The binder, a nanobody, covers a surface of strands and loops on a Zn-ribbon domain-containing OB-fold protein from Actinomycetes. This surface includes a cysteine-bearing loop, some exposed hydrophobic side chains and several acidic residues.

Target sequence: MLLDDHPELMPPMTEANRPYWEGCNANELRLQCCSDCATWRFPESPICPNCLGSRSEWLAVSGEATVFSWVVMHQKYFAAVADQAPYLVAMVRLAEGPMMVTTLDIDPADLSIDQPVSLAFRRATATQQIPMFTAVSR

Starting nanobody: QVQLVESGGGLVQAGGSLRLSCVVSGSDISDALMGWYRQAPGKQRELVAAITSRGSTNYVDSVKGRFTISKDNAKKTVYLQMNSLKPEDTADYFCNLARRSLGGSNVWGQGTQVTVSS

Predicted starting complex, target first:
Amino acid sequence: MLLDDHPELMPPMTEANRPYWEGCNANELRLQCCSDCATWRFPESPICPNCLGSRSEWLAVSGEATVFSWVVMHQKYFAAVADQAPYLVAMVRLAEGPMMVTTLDIDPADLSIDQPVSLAFRRATATQQIPMFTAVSR
Amino acid sequence: QVQLVESGGGLVQAGGSLRLSCVVSGSDISDALMGWYRQAPGKQRELVAAITSRGSTNYVDSVKGRFTISKDNAKKTVYLQMNSLKPEDTADYFCNLARRSLGGSNVWGQGTQVTVSS
């Protein structure tokens, strides 16, 4: 379902994170990498959490990650996705270090901690993709 | 066409050392983020070490104090010096180039196998 009529369900799209959203439409997950210490970070921040430096570059990550944790959402909290309950909300750890909250296209019965997953994209609105993760083929 | 070719892998006994090299053709590396990733059997690829365009470095905790990433911009080569090797370091090691320029994406080498015997 497209979220064009439900903008409140989209994560904030700001000038500070514009490169992230532009990356999604280019099928890249772009995150900040500190120019002073090479620490990758997410979400966007003007200051590096490791060295406090203010310089960073927005670069594409590998797209490889592992499942850290998840919850299965049994409640129909949002009308736009009500017909998809139950659904997963997951925390993944990227190969580059950062964690992010995302969705998985995996049956919850098949999930395990540290399971490998790969980056994919899905259309969220007529003009915007968002990242998601899928199972690595066995 | 940007290409990355790793070399220097092999079989080594625990406690030993290896030096990996990654030669880049088709691009300079002075303005790129260079990294070494590894993938052990049955595991997902993980970042091991990175060096920024300015020469600053970062390492995953499990290799700090044992591994050193360095580069030579003139030779377009990135190195990973691996000391005090442990069986847990056994993996395929991949060089990666990431660039901030538009249309720039990750470029990967084919990998070099490192096997550390106990």
């Amino acid at each position: 379902m497209l979220l064009d009529d439900h903008p409140e369900l989209m994560p904030p799209m700001t000038e500070a994170n514009r490169p992230y959203w532009e990356g999604c439409n280019a099928n890249e997950l772009r995150l900040q990498c500190c120019s002073d210490c090479a620490t990758w970070r997410f979400p966007e921040s003007p200051i590096c959490p490791n060295c406090l430096g203010s310089r960073s570059e927005w670069l594409a990550v590998s797209g490889e990650a592992t499942v850290f944790s998840w919850v299965v959402m049994h409640q129909k909290y949002f009308a736009a996705v009500a017909d998809q309950a139950p659904y997963l909300v997951a925390m993944v750890r990227l190969a580059e270090g950062p964690m992010m909250v995302t969705t998985l296209d995996i049956d919850p019965a098949d999930l395990s901690i540290d399971q490998p997953v790969s980056l994919a994209f899905r259309r969220a609105t007529a003009t915007q993709q968002i990242p998601m993760f899928t199972a690595v083929s066995r | 066409q940007v290409q990355l070719v790793e070399s220097g892998g092999g079989l080594v006994q625990a406690g030993g050392s290896l030096r990996l090299s990654c030669v880049v053709s088709g691009s300079d590396i002075s303005d790129a983020l260079m990294g070494w990733y590894r993938q052990a059997p049955g595991k997902q690829r993980e970042l091991v070490a990175a060096i920024t365009s300015r020469g600053s470095t970062n390492y995953v905790d499990s290799v700090k104090g044992r591994f050193t990433i360095s580069k030579d911009n003139a030779k377009k080569t990135v190195y990973l010096q691996m000391n005090s090797l442990k069986p847990e370091d056994t993996a395929d090691y991949f060089c990666n180039l990431a660039r901030r320029s538009l249309g720039g994406s990750n470029v990967w080498g084919q990998g070099t196998q490192v096997t550390v015997s106990s």

Nothing here is measured: all structures and effects on binding are computed predictions. Numbering runs sequentially along each chain and follows no antibody scheme. Every substitution is in the binder, and each mutant is built on and compared with the best design so far, called the current lead.

## Ser56 to His and Asn58 to Glu

With Ser56 to His and Asn58 to Glu in CDR2, the binder is predicted to bind far less tightly. In the starting design, Ser56 hydrogen-bonds to the backbone of target Asp36, while Asn58 rests on target Ala38 and hydrogen-bonds to Thr39 beside it. The mutant cannot be placed reliably. Added bulk or a negative charge near the acidic loop may be responsible, but the two substitutions cannot be separated.

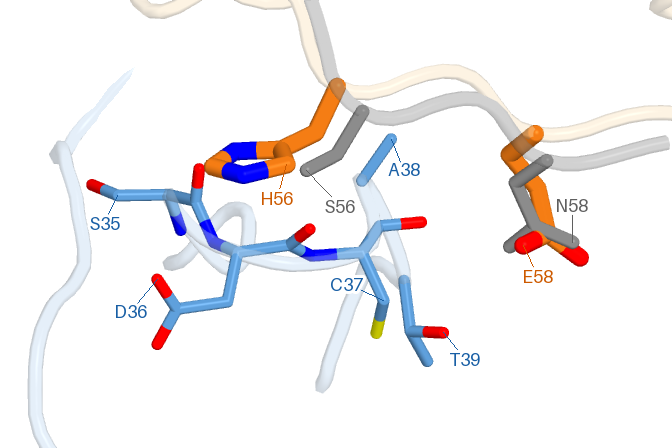
Ser56 to His and Asn58 to Glu, with old side chains gray, new ones orange and target residues Ser35 through Thr39 blue. These views use one predicted model apiece and draw its polar contacts as dashes; a bond that most other predictions lack is treated as absent in the text.

## Arg99 to Met

In the modelled complex, the Arg99 to Met mutant binds less favorably than the current lead. This CDR3 arginine only grazes target Leu59, yet methionine leaves the binding geometry uncertain. So light a contact does not explain the loss.

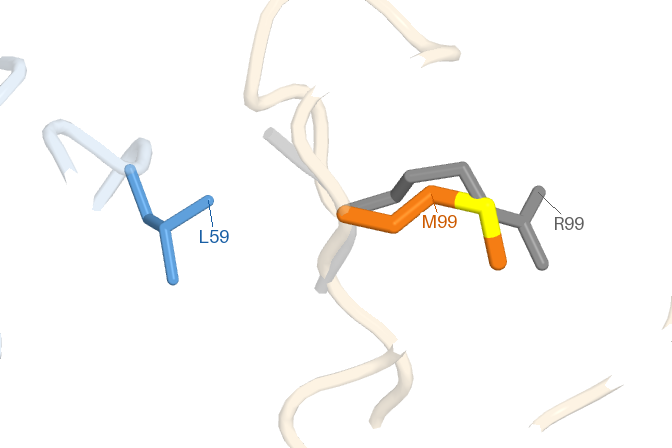
Arg99 to Met beside target Leu59.

## Arg54 to Tyr

The complex bearing Arg54 to Tyr is predicted to be tighter. In CDR2, Arg54 forms a salt bridge with target Asp36 but also lies against the positively charged target Arg55. Tyrosine gives up both and packs against target Ser35. In this setting, neutral packing may be worth more than a mixture of attraction and repulsion. The mutant becomes the current lead.

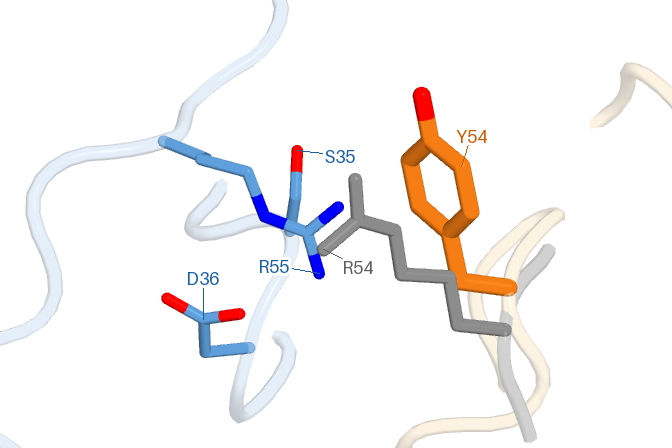
Arg54 to Tyr with target Ser35, Asp36 and Arg55.

## Leu33 to Asn

The computed effect of Leu33 to Asn is strongly unfavorable for binding. This CDR1 leucine sits on a hydrophobic patch formed by target Cys33, Trp40 and Leu59. With asparagine, no dependable arrangement emerges. The two side chains are similar in size, so polarity is the likely problem: an amide gives up water on burial and gets little back from a nonpolar surface.

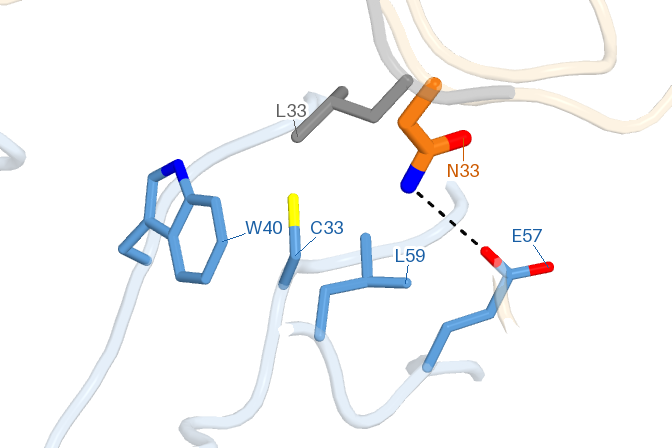
Leu33 to Asn with target Cys33, Trp40, Glu57 and Leu59.

## Tyr54 to Ile

Per the model, Tyr54 to Ile probably enhances recognition of the target. The ring's packing against target Ser35 gives way to glancing contacts with target Ser35, Asp36 and Arg55. Elsewhere, binder framework residue Arg45 gains a backbone hydrogen bond to target Glu64. The local contacts offer no clear explanation, though the binder may settle differently as a whole. Ile54 is carried forward.

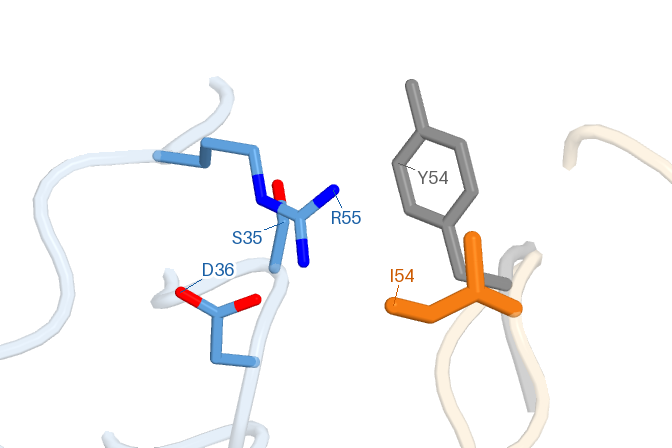
Tyr54 to Ile with target Ser35, Asp36 and Arg55.

## Arg99 to Glu

With Arg99 to Glu, the binder is expected to bind much less tightly. Arginine makes only its marginal contact with target Leu59, and the glutamate mutant has no well-defined placement. Reversing the charge costs more than removing it with methionine, which suggests a longer-range attraction between Arg99 and this acidic target.

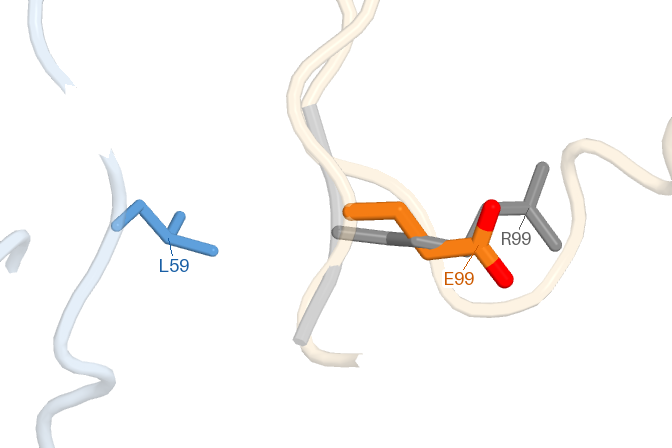
Arg99 to Glu beside target Leu59.

## Leu33 to Gln

In simulations, the Leu33 to Gln mutant binds far less favorably than the current lead. Glutamine still reaches target Leu59 but loses the leucine's contacts with target Cys33 and Trp40. As with asparagine, an amide seems a poor replacement for a branched hydrocarbon on this patch, even with extra reach.

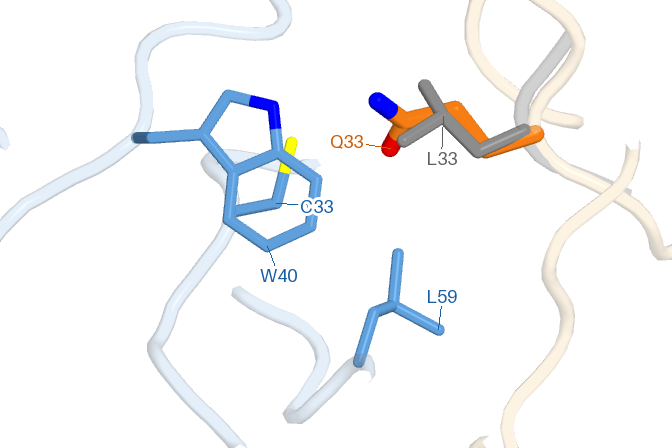
Leu33 to Gln with target Cys33, Trp40 and Leu59.

## Gly104 to Glu

The modelled complex bearing Gly104 to Glu is likely tighter than that of the current lead. Gly104, in CDR3, shares a backbone-to-backbone hydrogen bond with target Ala60, whereas glutamate merely brushes target Glu28.

The larger changes lie around it. Binder Arg100 gains a backbone hydrogen bond to target Arg30 and packing against target Leu59, and binder Leu102 meets target Glu22. Meanwhile, binder Thr52 lets go of target Ser35, and binder Asn106 loses its bond to the backbone of target Val61. The benefit plausibly comes from a rearranged CDR3, since the new side chain touches so little. Glu104 joins the current lead.

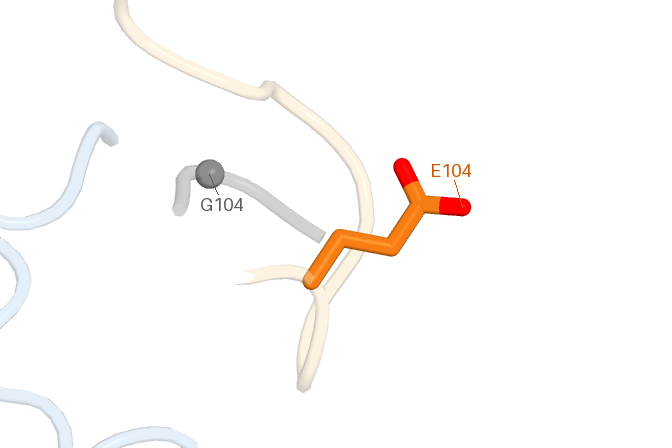
Gly104 to Glu, with the old binder laid onto the new pose and no target residue near enough to draw.

## Gly103 to Ser

Gly103 to Ser has a strongly unfavorable predicted effect on binding. The glycine backbone hydrogen-bonds to target Glu28, while serine finds no lasting partner. Binder Arg100 loses its hold on target Arg30 and Leu59, and binder Tyr37 leaves target Ala95, although CDR2 gains some contacts. Glycine can adopt backbone angles that other residues resist, and this loop shape may depend on them.

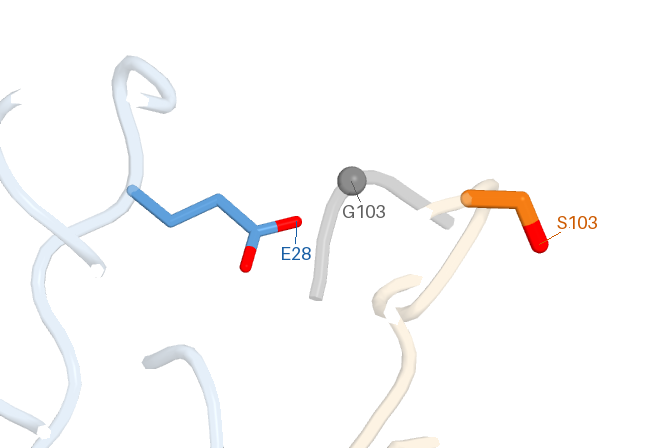
Gly103 to Ser beside target Glu28.

## Thr52 to Asp

Per the model, Thr52 to Asp probably impairs recognition severely. In the current lead this CDR2 threonine lies against target Ala38, and with aspartate the complex is no longer predicted with confidence. The substitution removes a methyl group and brings a charge toward the loop carrying target Asp36, either of which could be costly.

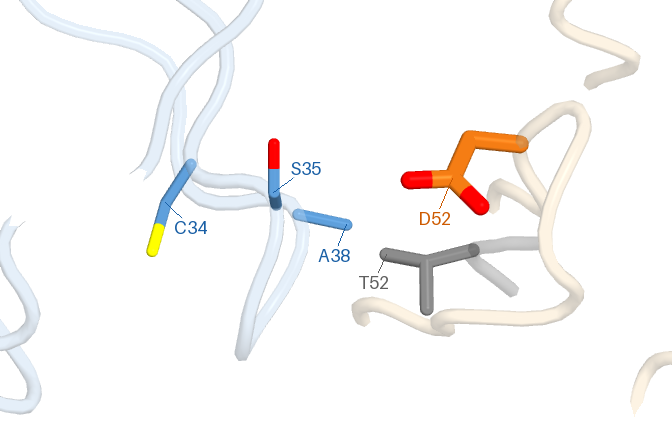
Thr52 to Asp with target Cys34, Ser35 and Ala38.

## Arg99 to Tyr and Glu104 to Gly

With Arg99 to Tyr and Glu104 to Gly, the binder is predicted to bind far less tightly. Arginine skims target Arg30 and Leu59, and tyrosine skims only the latter. Gly104 recovers its backbone bond with target Ala60 and binder Thr52 returns to target Ser35, but binder Arg100 loses its contacts with target Arg30 and Leu59. This looks like a reversal of the earlier CDR3 rearrangement, perhaps compounded by the missing charge at position 99.

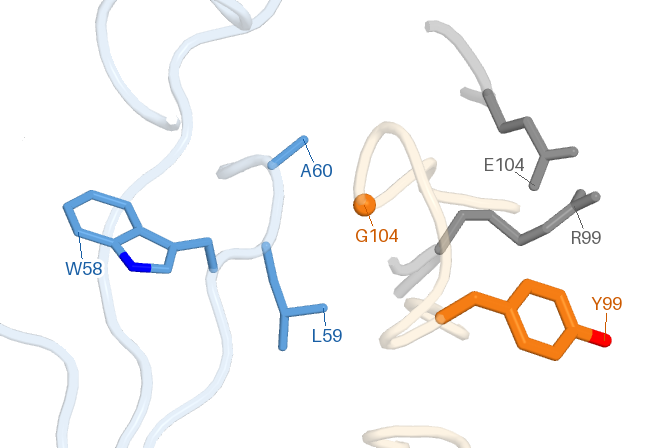
Arg99 to Tyr and Glu104 to Gly near target Trp58, Leu59 and Ala60, with the old binder laid onto the new pose.

## Leu33 to Ala and Ile54 to His

In simulations, the mutant combining Leu33 to Ala and Ile54 to His binds much less favorably. Leu33 covers the target's hydrophobic patch and Ile54 lightly touches the loop around target Ser35, but the mutant's contacts are too uncertain to describe. Alanine is probably too short to span the patch, although histidine may share the blame.

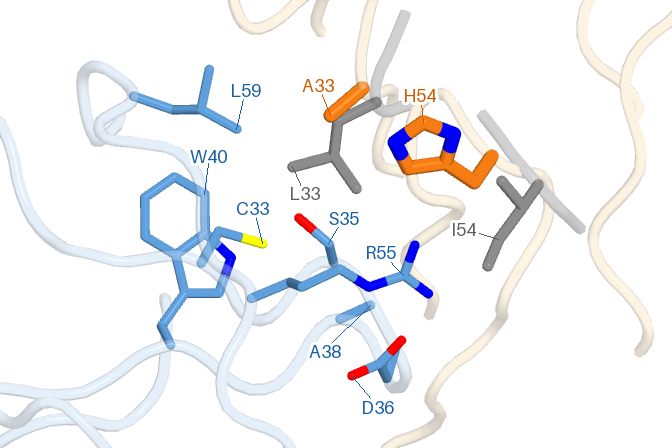
Leu33 to Ala and Ile54 to His among target residues including Cys33, Ser35, Trp40 and Leu59.

## Ala98 to Pro

The complex bearing Ala98 to Pro is predicted to be looser. Proline at this CDR3 position packs against target Leu59, which alanine hardly reaches. However, binder Leu33 loses target Trp40 and Leu59 and meets target Ala38 instead. One new contact seems to come at the price of displacing a more valuable one.

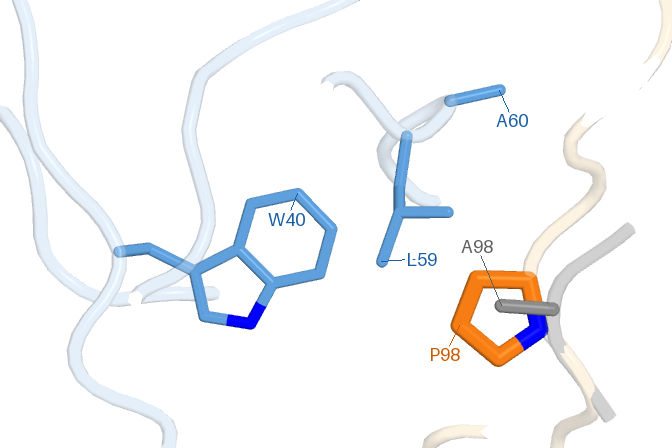
Ala98 to Pro with target Trp40, Leu59 and Ala60.

## Asn58 to Leu and Arg99 to Val

Together, Asn58 to Leu and Arg99 to Val are computed to be strongly unfavorable for binding. In the current lead, Asn58 hydrogen-bonds to target Thr39 and the backbone of target Cys37, while Arg99 touches the target only faintly. The mutant finds no convincing fit. A leucine side chain cannot make those bonds and valine lacks the positive charge, so both may contribute.

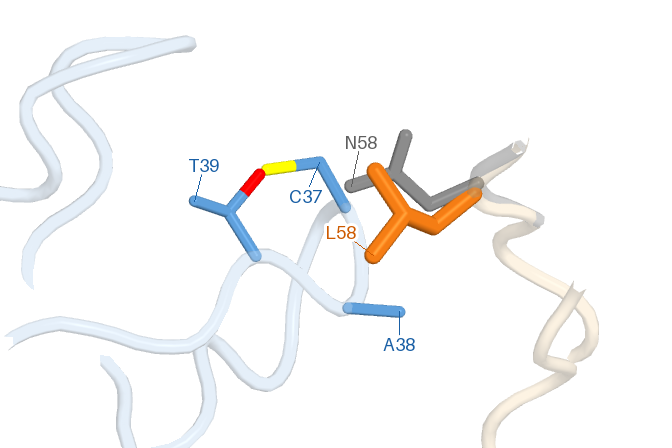
Asn58 to Leu near target Cys37, Ala38 and Thr39, with the mutant laid onto the earlier design's pose.

## Ser56 to Gly and Ser105 to Gly

Per the model, Ser56 to Gly with Ser105 to Gly probably enhances recognition. Position 56 trades its hydrogen bond to the backbone of target Asp36 for light contact along target Ser35 through Ala38. Position 105, previously without a stable partner, gains a backbone hydrogen bond to target Glu28.

Binder Thr52 regains its bond to the backbone of target Ser35, and both it and binder Ile54 now pack against that serine, while binder Arg100 leaves target Leu59. The glycines may let both loops settle more comfortably, but neither can be credited alone. Both are carried forward.

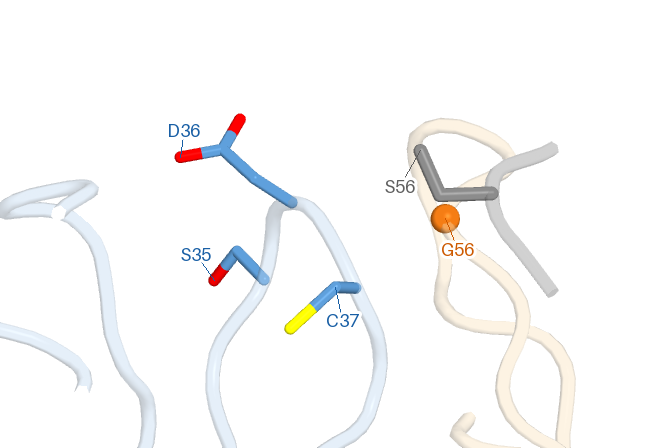
Ser56 to Gly with target Ser35, Asp36 and Cys37.

## Ile54 to Arg

With Ile54 to Arg, the binder is predicted to bind about as tightly as before. Isoleucine rests on target Ser35 and Asp36. Arginine keeps the serine contact and restores both the salt bridge to target Asp36 and the close approach to target Arg55. Since replacing arginine helps earlier in the series, the balance of attraction and repulsion apparently depends on the surrounding design. The current lead keeps Ile54.

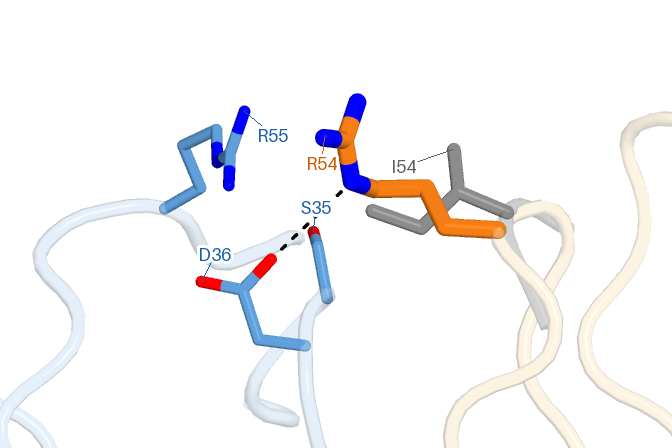
Ile54 to Arg with target Ser35, Asp36 and Arg55.

## Ile54 to Trp and Asn58 to Tyr

In the modelled complex, the mutant with Ile54 to Trp and Asn58 to Tyr binds less favorably. Tryptophan lies against target Arg55 instead of Ser35 and Asp36, and tyrosine keeps target Ala38 but loses the hydrogen bond to target Thr39. In CDR3, Arg100 loses its bond to target Arg30, and Leu102 leaves target Glu22 and Ala26. Either large ring, or both, may shift the binder enough to disturb another loop.

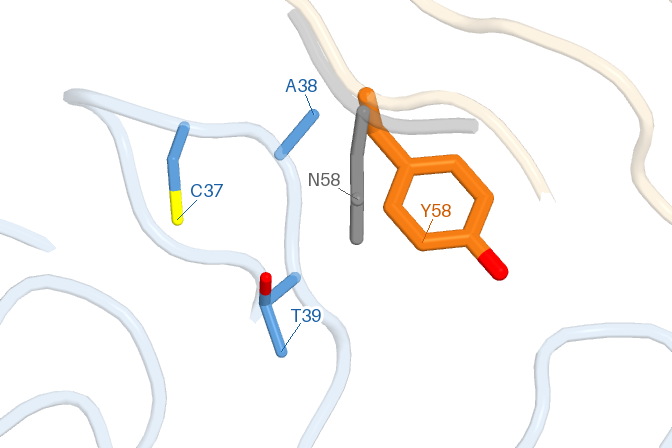
Asn58 to Tyr with target Cys37, Ala38 and Thr39.

## Asn106 to Lys

The complex bearing Asn106 to Lys is expected to be looser. Lysine preserves this CDR3 position's hydrogen bond to the backbone of target Ala60 and adds packing along target Ala60, Val61 and Ser62. Yet binder Arg100 again loses target Arg30, and binder Leu102 loses target Glu22 and Ala26. Making room for the longer side chain may pull the rest of the loop away.

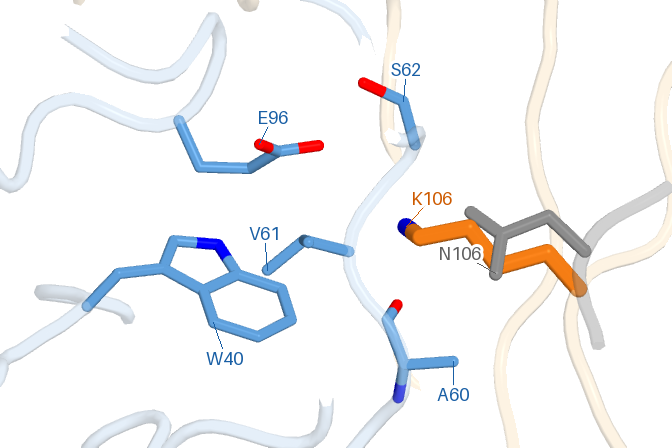
Asn106 to Lys with target Trp40, Ala60, Val61, Ser62 and Glu96.

## The resulting design

The best design overall carries Arg54 to Ile, Ser56 to Gly, Gly104 to Glu and Ser105 to Gly. It is predicted to bind far more favorably than the starting nanobody, and its interface is modelled with confidence.

Final sequence: QVQLVESGGGLVQAGGSLRLSCVVSGSDISDALMGWYRQAPGKQRELVAAITSIGGTNYVDSVKGRFTISKDNAKKTVYLQMNSLKPEDTADYFCNLARRSLGEGNVWGQGTQVTVSS

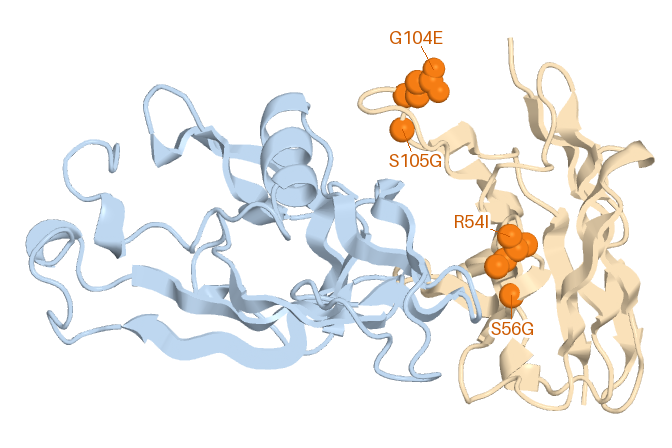
The whole final complex, with the target pale blue, the binder pale orange and side chains that differ from the start as orange spheres.

## What the target wants

The predictions favor leucine at binder position 33, covering target Cys33, Trp40 and Leu59. In CDR2 they favor compact, neutral hydrogen-bonding residues: Thr52 for the backbone of target Ser35, and Asn58 for target Thr39, although position 58 is only ever changed alongside another. Position 54 is more tolerant, with isoleucine and arginine about equal in the final setting.

In CDR3, the predictions favor a positive Arg99, glycine at 103, glutamate over glycine at 104 and asparagine over lysine at 106. Gly105 is favored as a pair with Gly56. The backbone of binder residues 103 to 105 bonds to target Glu28, binder Arg100 forms a salt bridge with target Glu57, and binder Leu102 rests on the target helix at Glu22 and Ala26. Framework residues Tyr37, Gln44, Arg45, Leu47 and Trp108 extend the interface around target Ser62, Glu64 and Glu96, but their preferences are untested.

The predictions argue against amides at binder position 33, acids at 52 or 99, proline at 98 and serine at 103. They also discourage larger side chains that gain a local contact while dislodging Leu33 or the CDR3 loop.